# Nanobody mutations against a Nitrospirota nucleotidyltransferase domain protein

The target is a polymerase beta nucleotidyltransferase domain-containing protein from Nitrospirota, possibly represented here by one domain.

Target sequence: MKLTGIQMLQLDNFASRNNIRFIVLFGSQTQALSQEGSDYDIAVSLKGGKSFMSDFDVYSQILDGLSTILQIAYEKIDLTDLDNANILLRYEVTCRGKLLYGDELEYLELKSFAYRDYIDAKRLFDLERDLIGKRQKMILESLDKIISK

Starting nanobody (VHH): EVQLVESGGGLVQPGGSLRLSCAASGRTDGVYIMGWYRQAPGKGRELVAGIDIAKDFIGYADSVKGRFTISRDNAKNTLYLQMNSLRPEDTAVYYCAFKSQDDDSEGITIETYWGQGTLVTVSS

The site is largely helical, with hydrophobic residues (Met53, Phe56, Tyr59, Leu63, Tyr74) among polar and acidic ones (Asp57, Ser60, Asp64, Ser67, Thr68, Glu75). It also includes the Gln71–Ala73 loop and the strand residue Ile77.

Nothing here is measured: all structures and effects on binding are computed predictions. Numbering runs sequentially along each chain, without an antibody scheme. Mutations are always in the nanobody, and each variant is built on and compared with the incumbent, the best design so far.

## Q101E

This CDR3 mutation is predicted to leave binding about the same, so the starting design remains the incumbent. Like glutamine, the similarly shaped glutamate hydrogen-bonds to target Ser67 and the Tyr74 backbone and packs against Tyr74. Added contact with Ala73 brings no evident benefit.

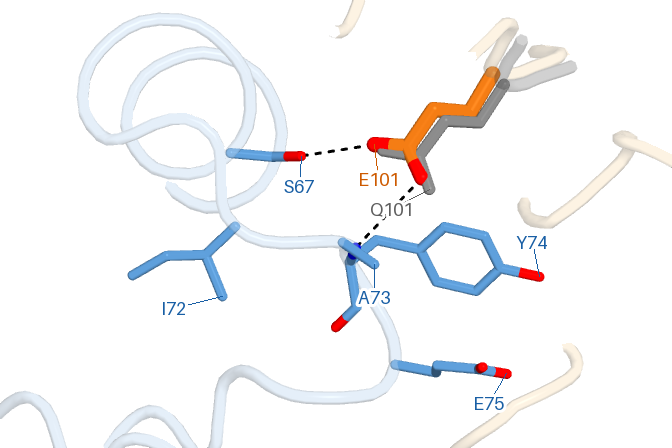
Q101E beside Ser67, Ala73 and Tyr74, with the old side chain gray, the new one orange and target residues blue. Only one of the repeated predictions is pictured each time, with dashes for its possible hydrogen bonds; the text goes by what most predictions agree on, which may be fewer bonds.

## G50N

Predicted binding is essentially unchanged by G50N in CDR2, which is not kept. Asparagine packs against target Phe56, which glycine only grazes, and binder Asp52 and Lys55 gain contacts with Tyr74. However, binder Ile33 and Asp52 lose their packing on Phe56, and Ile33 also leaves Ser60, so gains and losses may cancel.

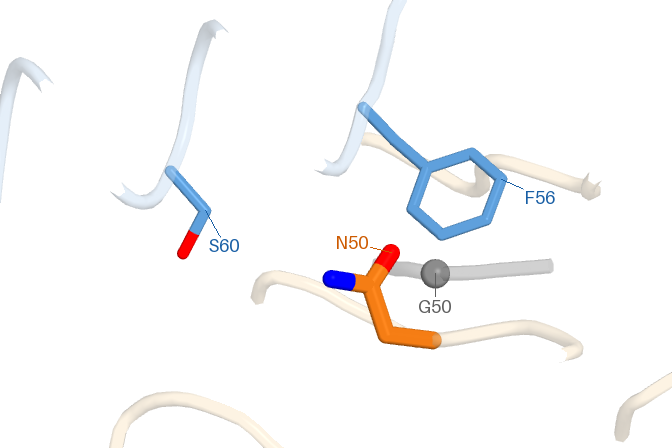
G50N with target Phe56 and Ser60.

## I110L

I110L, in CDR3, is predicted to diminish binding sharply. Ile110 rests against target Asp64 and Thr68, whereas the leucine variant has no reliable placement on the target. Both side chains are equally large and similarly hydrophobic, suggesting that isoleucine's branching near the backbone matters.

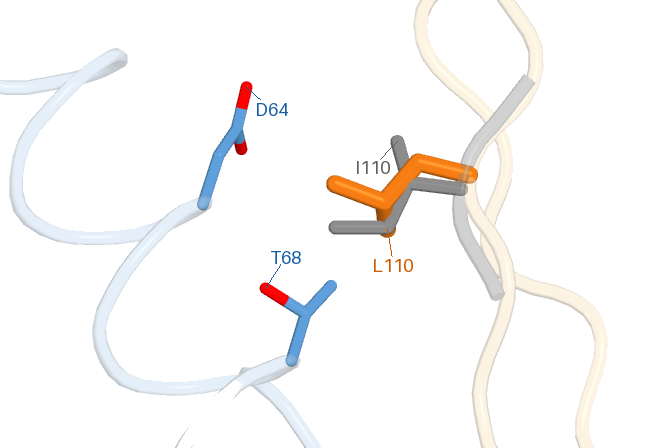
I110L with target Asp64 and Thr68.

## V31T, I51L and I110L

Together these mutations are predicted to diminish binding, and the model is unsure how the variant sits. In the incumbent, Val31 (CDR1) only brushes target Tyr74, and Ile51 (CDR2) only brushes Phe56. I110L is the likely liability, given its effect alone, although the contacts do not explain why this loss is smaller.

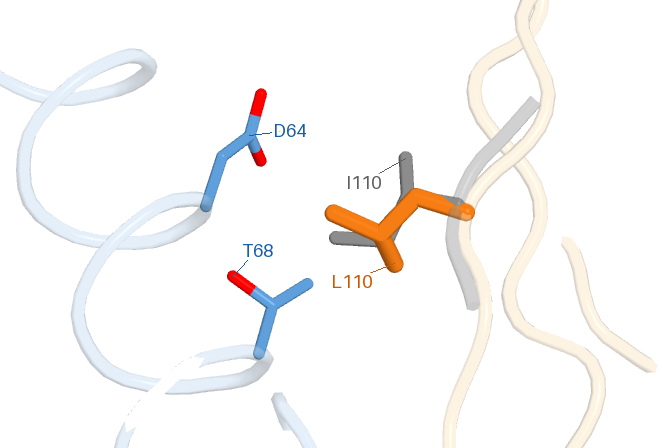
The I110L mutation of this variant, near target Asp64 and Thr68.

## V31R, I33Y and F57I

This combination is predicted to diminish binding greatly, leaving no dependable pose. Ile33 (CDR1) normally packs against target Phe56 and Ser60, and Phe57 (CDR2) against Met53, Phe56 and Tyr59. Tyrosine could crowd the first spot and isoleucine underfill the second, while arginine adds bulk and charge near Tyr74. Their effects cannot be separated.

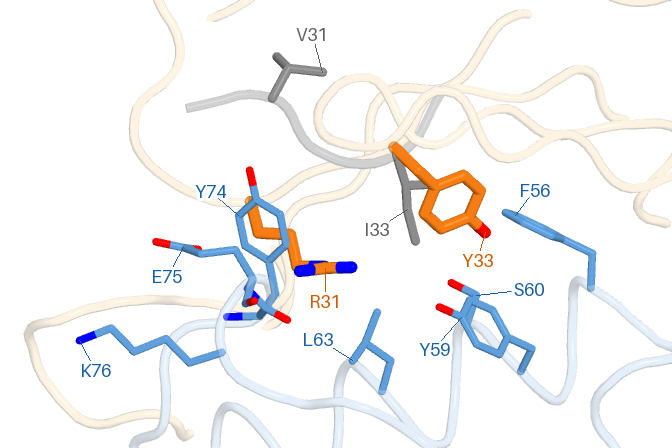
I33Y and V31R laid onto the incumbent's pose, near target Phe56, Ser60 and Tyr74.

## Y32A, I51L and K99M

A large drop in predicted binding follows, and the variant's placement is uncertain. Tyr32 (CDR1) packs against target Leu63 and Tyr74 and hydrogen-bonds to Asp64. Lys99 (CDR3) forms a salt bridge with Asp64 and a hydrogen bond with Ser60. Alanine and methionine would leave Asp64 without these polar partners, a plausible cause, though I51L may contribute.

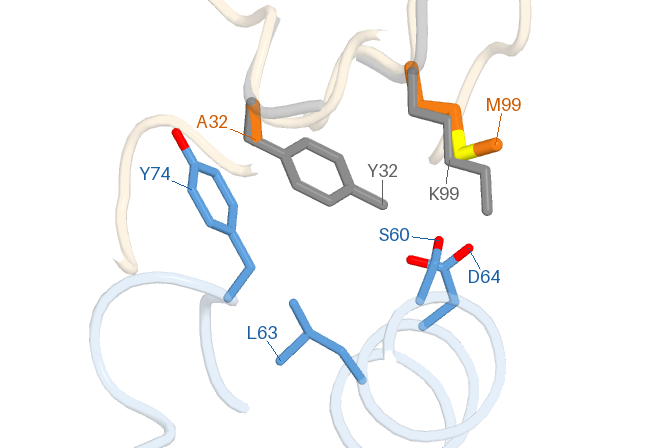
K99M and Y32A laid onto the incumbent's pose, with target Ser60, Leu63, Asp64 and Tyr74.

## F57W

On its own, F57W is predicted to diminish binding severely. Phenylalanine fits against target Met53, Phe56 and Tyr59, but tryptophan yields no convincing complex. Aromatic character alone appears insufficient, perhaps because the larger ring system does not fit this patch.

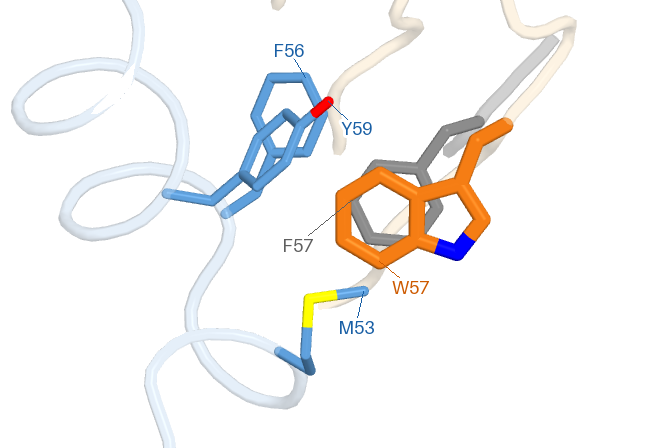
F57W with target Met53, Phe56 and Tyr59.

## K55A, G107L and I108V

These mutations are predicted to diminish binding heavily, with no trustworthy pose. Alanine cannot reproduce the hydrogen bonds from Lys55 (CDR2) to the backbone of target Glu75 and Ile77, or its salt bridge with Asp78. In CDR3, valine shortens Ile108, which packs along the Gln71–Ala73 loop, and leucine replaces a flexible glycine that grazes Gln71. Any of these could be responsible.

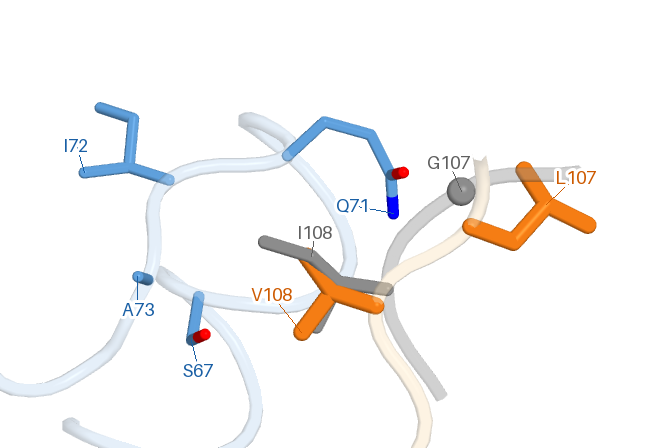
I108V and G107L beside target Gln71, Ile72 and Ala73.

## Y32K, D52W and I108H

Predicted binding falls steeply for this variant, whose position on the target is unresolved. Asp52 (CDR2) lies against target Phe56 and Tyr59 and hydrogen-bonds to the latter, a role tryptophan may be too bulky to fill. Lysine removes the Tyr32 ring from Leu63 and Tyr74, and histidine makes the contact at 108 more polar. No single cause is isolated.

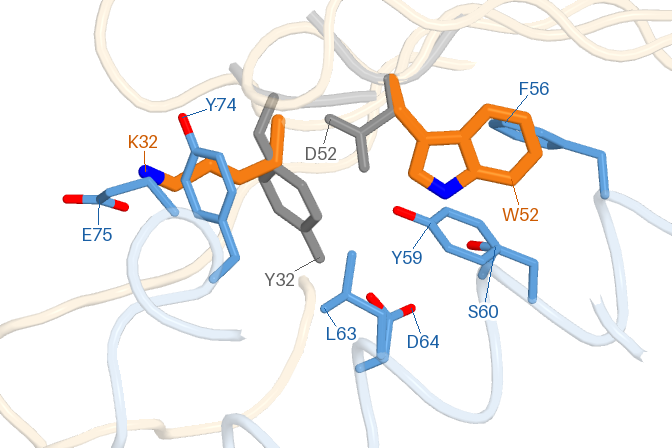
D52W and Y32K laid onto the incumbent's pose, with target Phe56, Tyr59, Leu63 and Tyr74.

## I110F

Phenylalanine at 110 is predicted to diminish binding markedly. The isoleucine's packing against target Asp64 and Thr68 gives way to an uncertain pose. Together with I110L, this suggests that the helix surface selects for shape more than for hydrophobicity.

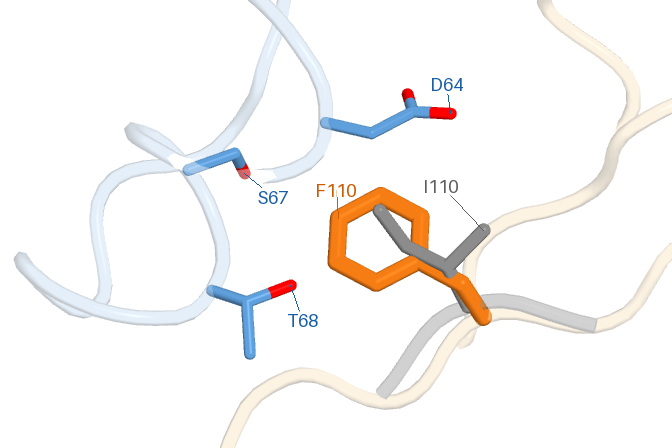
I110F with target Asp64, Ser67 and Thr68.

## G50A, I51V and I108T

Although modest in size, these mutations are predicted to diminish binding strongly, and no credible pose emerges. Gly50 and Ile51 make only glancing contact with target Phe56. Threonine could retain the backbone hydrogen bond from Ile108 to Gln71 but offers the loop less hydrophobic surface. That is a possible explanation, untested alone.

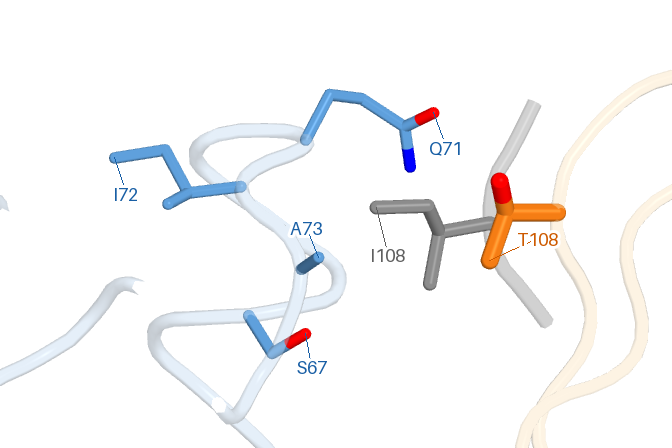
I108T laid onto the incumbent's pose, beside target Gln71, Ile72 and Ala73.

## F57L, G59N and G107N

The model predicts much diminished binding and cannot place this variant reliably. Leucine removes the ring that meets target Met53, Phe56 and Tyr59. The asparagines replace glycines at the fringe, Gly59 (CDR2) near Phe56 and Gly107 near Gln71. The loss fits a preference for phenylalanine at 57, but the glycines may also matter.

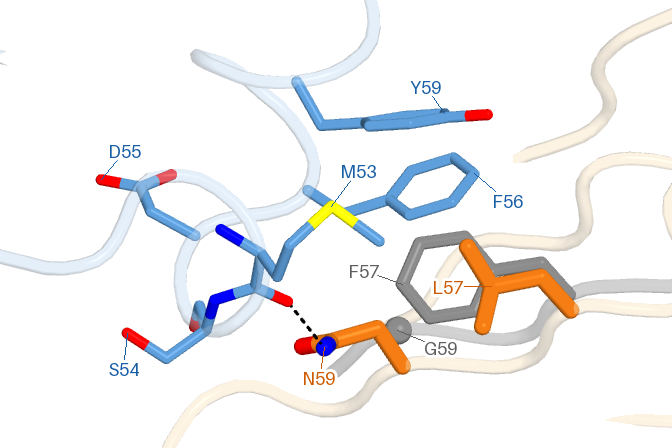
F57L and G59N with target Met53, Phe56 and Tyr59.

## K55R

K55R is predicted to boost binding, and this variant becomes the incumbent. Arginine keeps the hydrogen bond to the backbone of target Ile77, exchanges the Glu75 backbone for that of Tyr74, and gives up the Asp78 salt bridge. Its broad guanidinium group may suit these backbone carbonyls better than lysine's amine does.

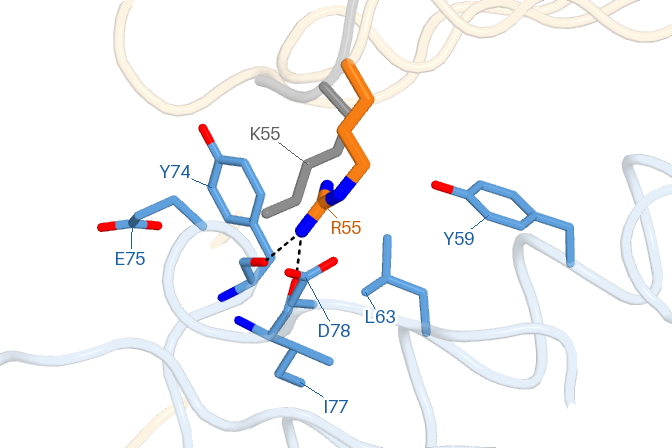
K55R with target Tyr74, Glu75, Ile77 and Asp78.

## G107Y

Added to the K55R incumbent, G107Y is predicted to diminish binding and is dropped. Tyrosine, like glycine, scarcely reaches target Gln71, and the only added packing is between binder Lys99 and Asp64. The contacts do not explain the loss, but CDR3 may benefit from glycine's flexibility.

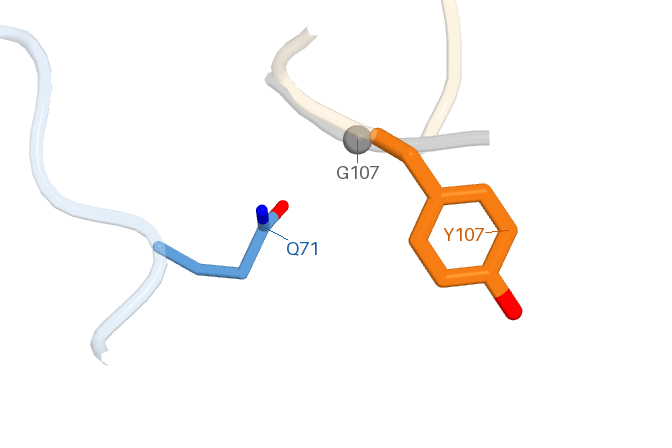
G107Y beside target Gln71.

## A54P, D56N and Q101E

This set is predicted to boost binding, and all three mutations join K55R in the new incumbent. Pro54 extends alanine's packing from target Tyr74 to Glu75 and may stiffen CDR2. Asn56, like the aspartate before it, has no persistent contact, but it removes a negative charge from a binder facing an acidic site. Glu101 keeps its hydrogen bonds and adds Ala73, at the price of lying near the like-charged Glu75.

Elsewhere, binder Ile33 and Asp52 gain contacts with Tyr74, Tyr32 shifts its packing from Leu63 to Asp64, and Lys99 loses its hydrogen bond to Ser60. The earlier neutrality of Q101E points toward the CDR2 mutations, but does not establish which mutation helps.

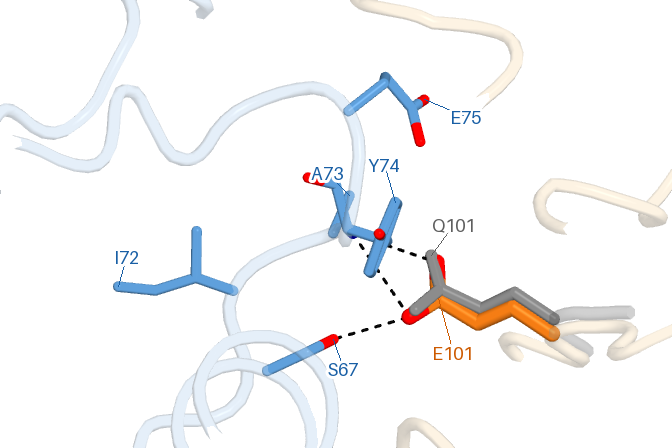
The Q101E mutation of this variant, with target Ser67, Ala73, Tyr74 and Glu75.

## D103I

No appreciable change in binding is predicted for D103I in CDR3, and the incumbent stands. Asp103 has no stable target contact, and isoleucine only skims Ala73, probably burying little surface. Binder Glu101 is no longer close to target Glu75, without evident gain.

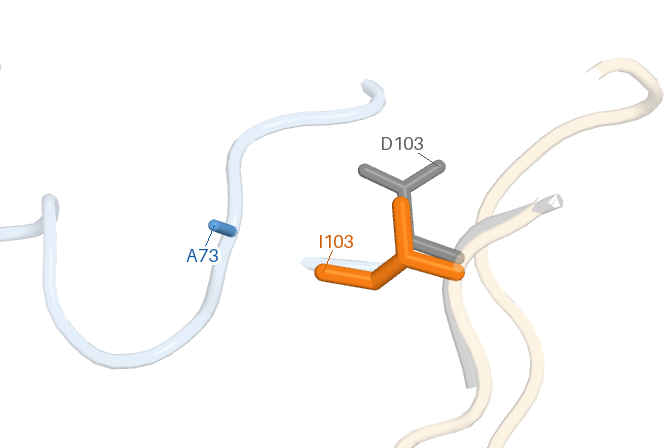
D103I near target Ala73.

## The final design

The best design carries A54P, K55R, D56N and Q101E. It is predicted to bind far better than the starting nanobody, with moderate confidence in the modelled interface.

Final sequence: EVQLVESGGGLVQPGGSLRLSCAASGRTDGVYIMGWYRQAPGKGRELVAGIDIPRNFIGYADSVKGRFTISRDNAKNTLYLQMNSLRPEDTAVYYCAFKSEDDDSEGITIETYWGQGTLVTVSS

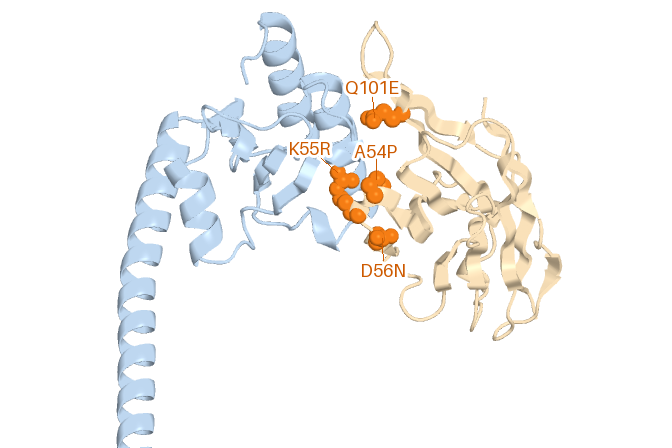
The final complex, with the target pale blue, the nanobody pale orange and side chains differing from the start as orange spheres.

## What the target wants from a binder

The predictions favor closely fitting hydrophobic side chains: Phe57 against target Met53, Phe56 and Tyr59, Ile33 and framework Leu47 against Phe56, Ile110 against Asp64 and Thr68, and Ile108 along the Gln71 loop. Binder Tyr32 and Lys99 supply polar partners for Asp64, and Asp52 hydrogen-bonds to Tyr59 and Tyr74. Support for Phe57 and Ile110 comes from single mutations, while the rest depends on combined mutations or contacts alone.

Around target Tyr74, the predictions favor arginine at 55 to engage the backbone, either glutamine or glutamate at 101 to reach Ser67, and, as part of a set, Pro54 with Asn56. They disfavor tryptophan at 57, leucine or phenylalanine at 110, and tyrosine in place of Gly107.